The target is 50S ribosomal protein L30e from Nitrososphaerota, possibly a single domain of it: MKVLEKVIRDAVAADKYKSGVKEVLQSVKGTKLIIVSKSIDSADRAKLEEQAKAANVAVYEYHGTSVQLGKLCNKPFRITAIAIKSGTAAEIEAIMAEKEAAAAK

The starting antibody Fv, with each chain numbered sequentially: VH: QVQLQQSAAELARPGASVKMSCKASGYKYKYFGFHWVKQRPGQGLEWIGYISLHFGLAEYNQNFKDKTTLTADKSSSTAYMQLNSLTSEDSAVYYCARDDYETWFAYWGQGTLVTVSA VL: DIVLTQSPASLAVSLGQRATISCRASESVKHGGHDFLNWFQQTPGQPPKLLIYGASNLASGVPARFSGSGSGTDFSLNIHPMEEDDTAMYFCQQVLKMPLTFGGGTKLEIK

Structure prediction before any mutation:
């Protein structure tokens, strides 16, 4: 949670991200982390996960709405999907490990 | 329980290379990596870098970028560190460490002593 | 690089008394309301042991007589009451920015 927020805000502040389902699908290669809101269309989610798997890019499902994800990114509009282009492997793995541990409970 | 088992102590000559290992057991997460830390006798701790098991990517402290090579074998949950062009400054204990899901550096190996002597 | 300066370098404390160790960062280790600062204990011949994470959170299995405080650039580790087993080196560490860095250490012993 703390590391997720840091990674998102650092990437947005440095303009190292792409937002929007179409834009994310076009830039999966080289992406450090893909974040989706729960409100993403299931067909779009499936396309993103398929491409992310092929490129060995982790997909994180944000617990909040697309409006809340937009707010976390310091944007006045909703964000359904965002590709993060920065962050260390250690940070990305910590984010995904926290989610795995939560799901196992 | 999570355990990190490091390879045995190394004795090497100046100019040689050594390769040590760190094997994790008791770990069940898909996303997993290792930090490496150097400690010279009577001195503090230096972070060397991080190797991702899942992504296979290494991240280095710039001071160690030309000295070290970090690799991993995902199937055996083992990380490796190679030290090149050894000098007396490389004589130290080298630790591997692993994060827990909410804490960094939660688990440590027992250390591998490297002694460089002529 | 974020430099962590610990003080004192060496400290002797009577059994049952309070030990306080300081860590100062050359730049803030705070991000989004969270401090990325850990404390470790190391006894001779052993690896470091995590005591405190996030400046003030007690790690699993660590006795409540250990506590951390501070924020931003100034942090403290407190041990009260001091026990014989607390004789060790203590290190702070920042995990906000790479390269990850450690303080120079504080040797704590029984007076």

All structures and binding effects here come from computer modelling, and none has been measured.

What does H:Y29E do to the starting design? This heavy-chain tyrosine in CDR-H1 rests against E100 and A101 in a target helix (target residues carry no prefix).

Result: Predicted affinity is lower. The glutamate sits near E100, where like charges probably repel, and H:Y31 loses its backbone hydrogen bond to that residue. The starting design remains the running best, on which each variant is built and against which it is judged.

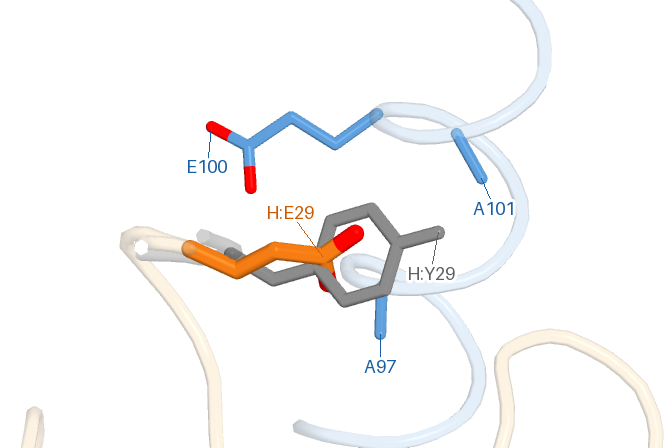
H:Y29E beside A97, E100 and A101, with the old side chain gray, the new one orange and target residues blue. Only one of the repeated predictions is pictured each time, with dashes for its possible hydrogen bonds; the description keeps to bonds found in a majority of the models.

How does the pair H:G33H and H:E59T fare? H:G33 only grazes E93, while H:E59 in CDR-H2 lies against T88 and A89 and hydrogen-bonds to the backbone of A89 and A90.

Result: Computed binding goes down sharply, and the model cannot place the antibody with confidence. Threonine may be too short for those hydrogen bonds, or histidine may crowd the space left by glycine.

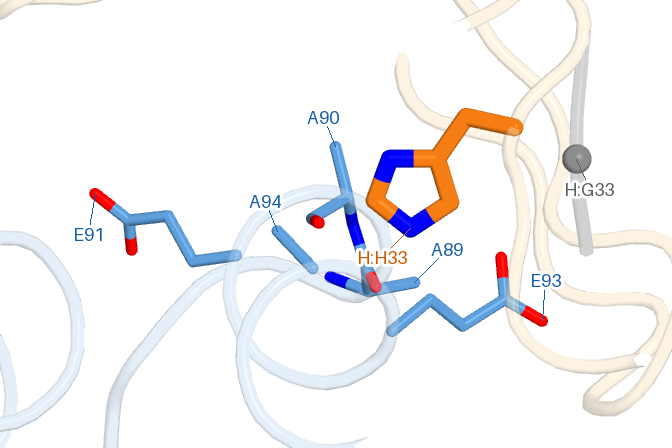
H:G33H laid onto the earlier design's pose, near A89, A90, E91, E93 and A94.

What follows from H:L53Q with the light-chain mutation L:L96E? H:L53 hardly meets E93. L:L96 in CDR-L3 packs against K6 and hydrogen-bonds to it through its own backbone.

Result: The calculation strongly disfavors the pair and finds no reliable pose. Glutamate might seem a natural partner for lysine, but it removes a nonpolar surface that may cradle the lysine's carbon chain. H:L53Q could also be responsible.

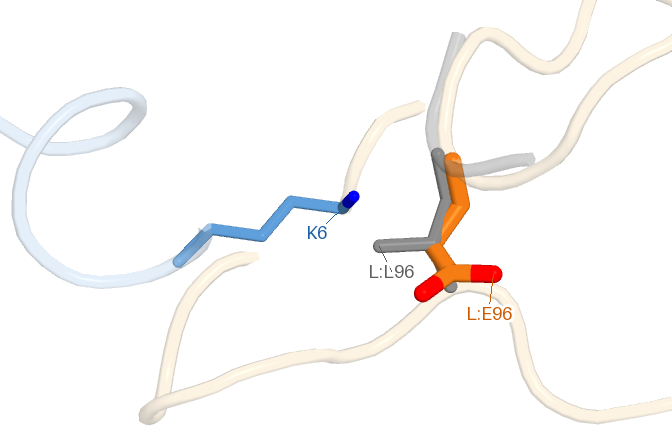
L:L96E next to K6.

And L:L96W alone, replacing the same leucine against K6?

Result: The mutation is predicted to be deleterious. Tryptophan keeps both contacts with K6, but L:H31 loses its hydrogen bond to D10, perhaps because the bulky double ring disturbs the neighboring loop.

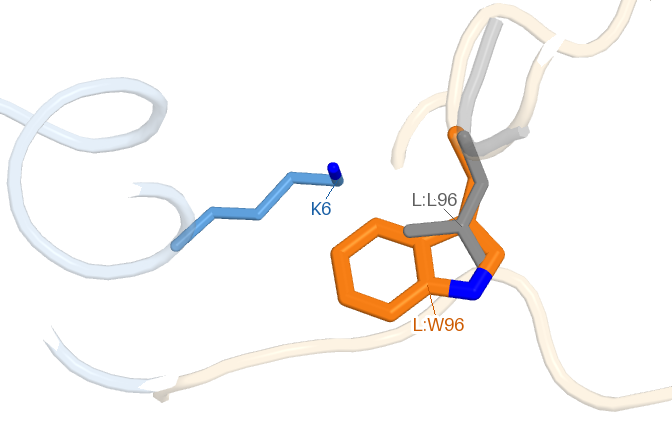
L:L96W next to K6.

What happens with H:F32W and H:F55G? H:F32 is at the edge of contact with E93, whereas H:F55 in CDR-H2 lies on I92 and E93.

Result: Predicted affinity is much lower. H:W32 and H:G55 only brush E93, and the hydrogen bond from H:H54 to N56 disappears. Removing the ring that covers I92 is a plausible cause, though the larger residue at H:32 may contribute.

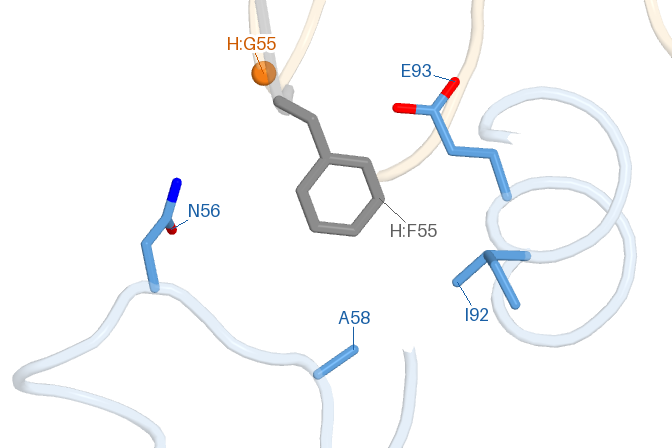
H:F55G with N56, A58, I92 and E93.

How does H:F32Y combine with H:H54K? The phenylalanine grazes E93, and the histidine hydrogen-bonds to N56 in a target loop.

Result: Computed binding goes down. H:Y31 gains packing on E100, but H:Y32 remains marginal and H:K54 scarcely reaches N56 or E93. The lost hydrogen bond, with no salt bridge to replace it, may explain part of the decline.

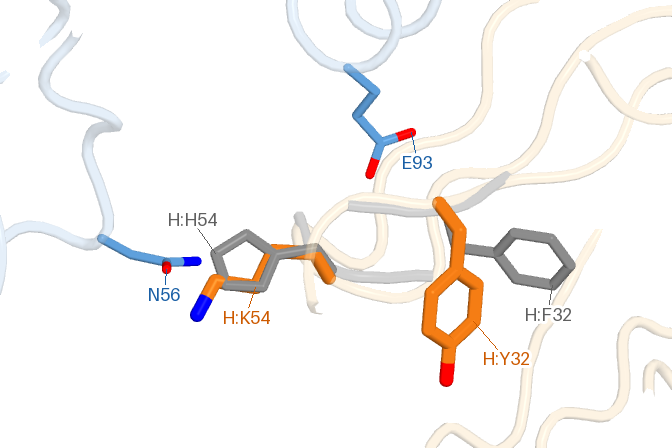
H:H54K and H:F32Y near N56 and E93.

What about H:F32H with L:F36L? The first phenylalanine has just its light touch on E93, while the second, in CDR-L1, presses on K6.

Result: This variant is predicted to be highly deleterious, and its pose is uncertain. Leucine may be a poor substitute for a flat ring against lysine, but the two mutations cannot be judged separately.

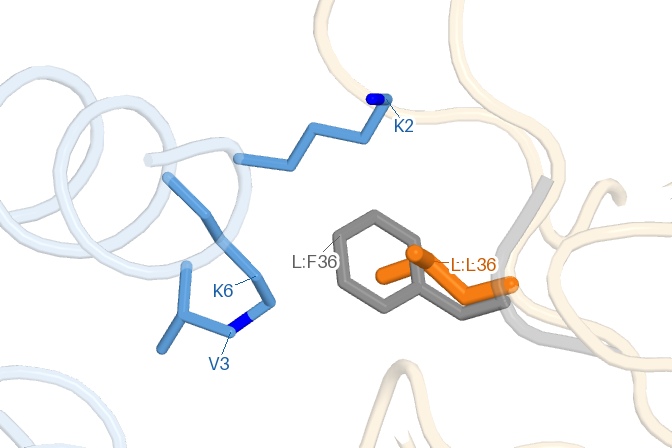
L:F36L beside K2, V3 and K6.

What is the effect of L:H34N, at a CDR-L1 histidine that leans on K2?

Result: It is predicted to be neutral. Asparagine also packs on K2, suggesting that this contact does not need a ring. The running best is unchanged.

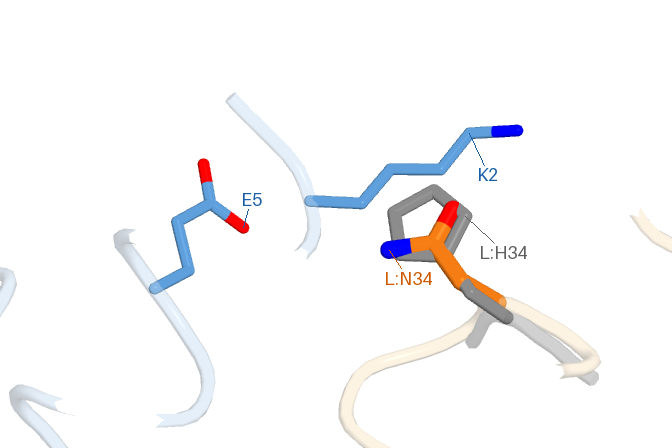
L:H34N near K2 and E5.

How do H:K30R and H:Y31R fare together? Both original residues hydrogen-bond to E100 through their backbones, and the tyrosine also packs on A58, E93 and M96.

Result: Predicted affinity is far lower, with no dependable pose. Despite the acidic residues nearby, arginine probably cannot replace the tyrosine's fit against A58 and M96, although H:K30R is not tested alone.

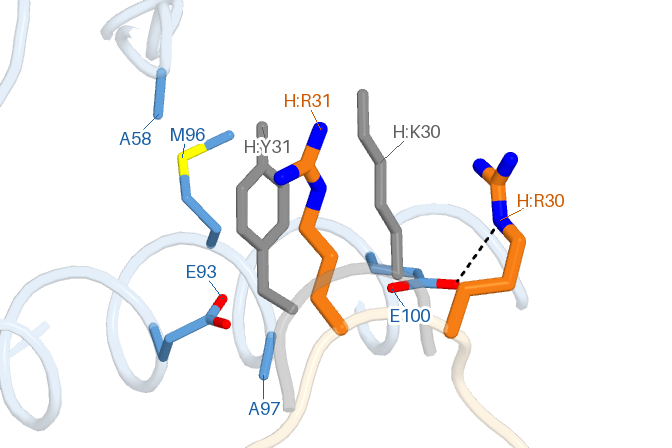
H:Y31R and H:K30R with A58, E93, M96, A97 and E100.

What comes of H:Y101K with L:H31R? The CDR-H3 tyrosine packs on E98 and A101 and hydrogen-bonds to K105. The CDR-L1 histidine packs on K6 and hydrogen-bonds to D10.

Result: Computed binding goes up, and the variant becomes the running best. H:K101 keeps the packing but loses the K105 bond. L:R31 lies along K6 and R9, hydrogen-bonds to the R9 backbone and forms a salt bridge with D10. H:E102 also gains packing and a backbone hydrogen bond at V3, though it sits near the like-charged E98. Both new positive charges plausibly suit their acidic neighbors, but neither can be credited alone.

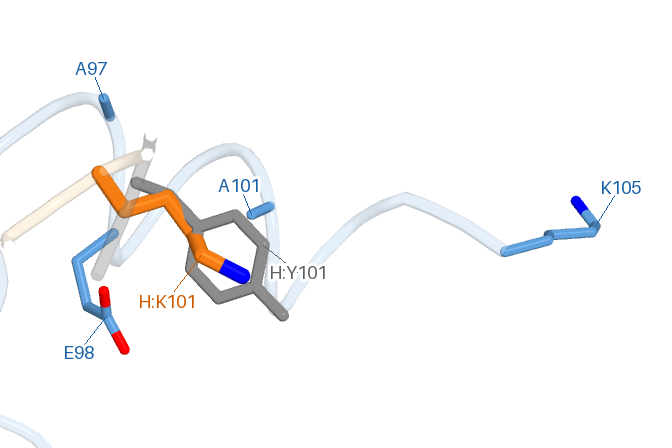
H:Y101K beside A97, E98, A101 and K105.

What does L:L96F do, where leucine still packs on K6 and bonds to it through the backbone?

Result: The calculation favors it, and it joins the running best. Both K6 contacts persist, while H:K101 gains packing on A97 and L:F36 on V3. Two hydrogen bonds are lost, from H:E59 to A90 and from L:R31 to R9. A single ring may cover the lysine well without tryptophan's bulk, though the contacts alone do not clearly explain the gain.

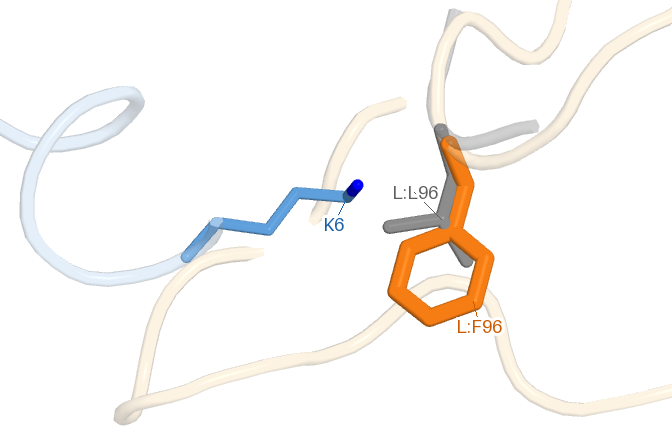
L:L96F next to K6.

How does H:F32Y fare alongside H:E102Y? The H:F32 backbone now hydrogen-bonds to E93. H:E102 in CDR-H3 bonds to the backbone of M1, K2 and V3 and packs on M1, V3, A94 and E98.

Result: Predicted affinity is lower. H:Y102 retains only E98, H:Y32 loses the E93 bond, and H:K101 comes off A97. A carboxylate likely suits the exposed backbone at the target's N-terminus well enough to offset its proximity to E98, though H:F32Y may share the blame.

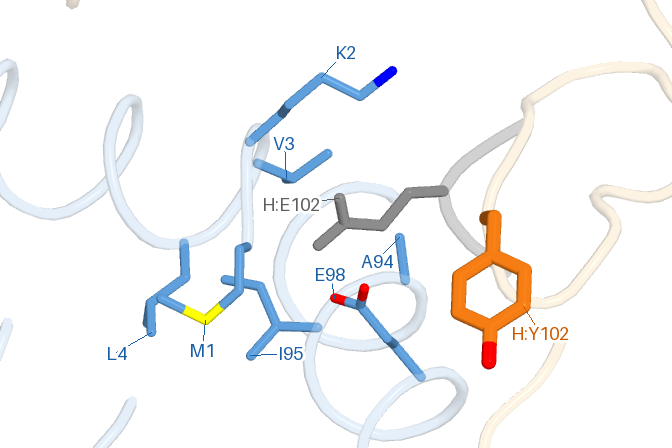
H:E102Y with M1, K2, V3, L4, A94, I95 and E98.

What follows from L:R31Y and L:F36S? The arginine packs on K6 and R9 and pairs with D10, and the phenylalanine covers K2, V3 and K6.

Result: Computed binding drops steeply. L:Y31 keeps only K6, and L:S36 makes no lasting contact with the target. Losing both the salt bridge and the aromatic cover probably loosens the light chain's hold on this helix.

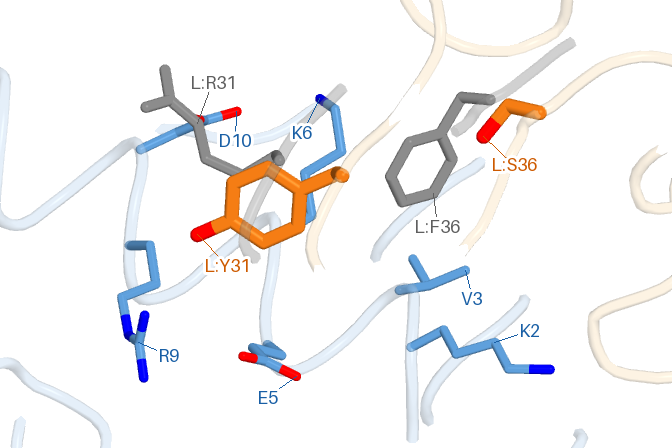
L:R31Y and L:F36S with K2, V3, E5, K6, R9 and D10.

What about L:L100Y, at a CDR-L3 leucine with no regular target contact?

Result: Predicted affinity is essentially unchanged, and the mutation is not kept. Tyrosine just reaches T88 and A90, and H:E59 regains its bond to A90, apparently too little to matter.

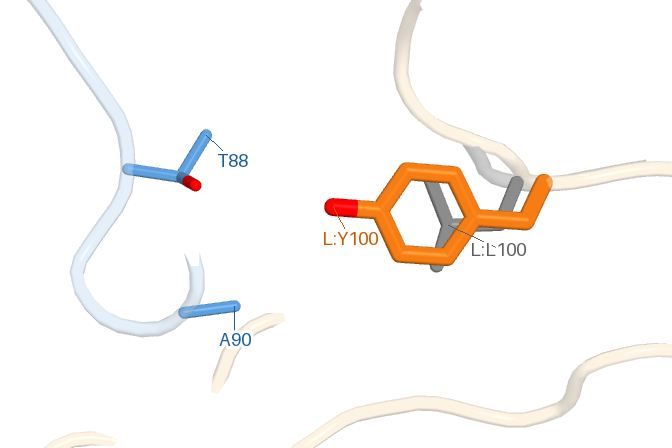
L:L100Y near T88 and A90.

What happens with H:F32G and L:H34Y? H:F32 holds E93 through its backbone, and L:H34 rests on K2.

Result: The pair is predicted to be beneficial and enters the running best. Both contacts survive. H:Y31 gains packing on A97 and a backbone hydrogen bond to E100, and H:S52 packs on E93, although H:Y50 loses its hydrogen bond there. Glycine may let CDR-H1 settle against the helix, but the tyrosine on K2 could also account for the gain.

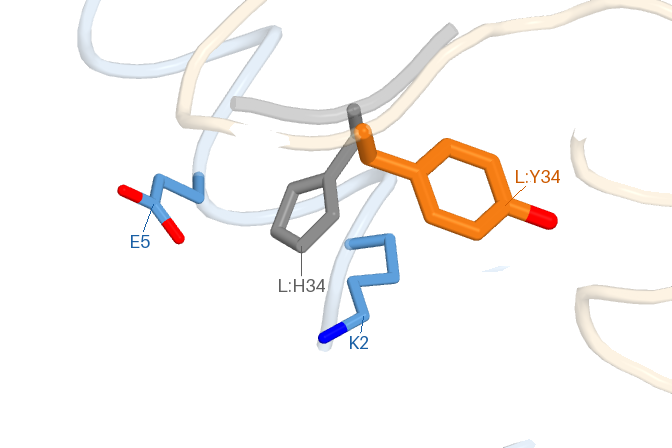
L:H34Y near K2 and E5.

What does H:W104R do? This CDR-H3 tryptophan lies across A90, E91 and A94.

Result: The calculation heavily disfavors it. Arginine finds no stable contact, even with E91 nearby. H:Y50 and H:H54 regain hydrogen bonds, but H:S52, H:L53 and H:K101 each lose a contact. The two small alanines probably leave a shallow nonpolar patch that suits a broad ring better than a flexible, charged chain.

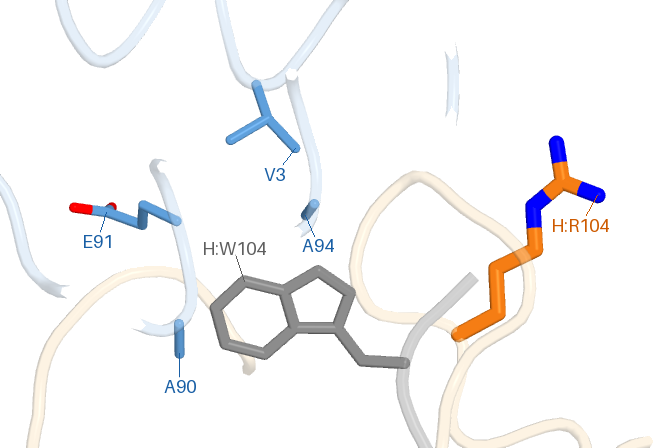
H:W104R with V3, A90, E91 and A94.

The best design overall carries H:F32G, H:Y101K, L:H31R, L:H34Y and L:L96F. Its interface is modelled with confidence, and its predicted affinity is far higher than that of the starting design: VH: QVQLQQSAAELARPGASVKMSCKASGYKYKYGGFHWVKQRPGQGLEWIGYISLHFGLAEYNQNFKDKTTLTADKSSSTAYMQLNSLTSEDSAVYYCARDDKETWFAYWGQGTLVTVSA VL: DIVLTQSPASLAVSLGQRATISCRASESVKRGGYDFLNWFQQTPGQPPKLLIYGASNLASGVPARFSGSGSGTDFSLNIHPMEEDDTAMYFCQQVFKMPLTFGGGTKLEIK

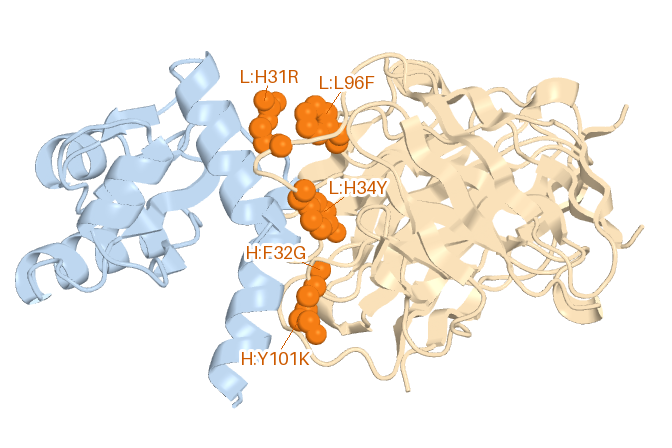
The whole final complex, with the target pale blue, the binder pale orange and side chains that differ from the start as orange spheres.

What does this target want from a binder? Along its C-terminal helix, the predictions favor aromatic cover: H:W104 over A90 and A94, H:Y29 by E100 and A101 and, on evidence from paired mutations, H:Y31 on M96 and H:F55 on I92. The best design also surrounds E93 with hydrogen bonds from H:S52 and the backbones of H:G32, H:L53 and H:H54. It places H:K101 by E98, and the carboxylates of H:E59 and H:E102 against target backbone at A89–A90 and M1–V3.

At the N-terminal helix, the predictions favor phenylalanine at L:96 against K6 and, again from paired mutations, phenylalanine at L:36 and arginine at L:31 to reach D10. L:34 and L:100 appear more tolerant.

The calculations argue against an acid at H:29, tryptophan at L:96 and stripping away the rings that cover either helix. Every variant with a different ring at H:32 is disfavored too, though none isolates that change. Above all, a nearby opposite charge appears too weak a reason to give up a well-packed side chain.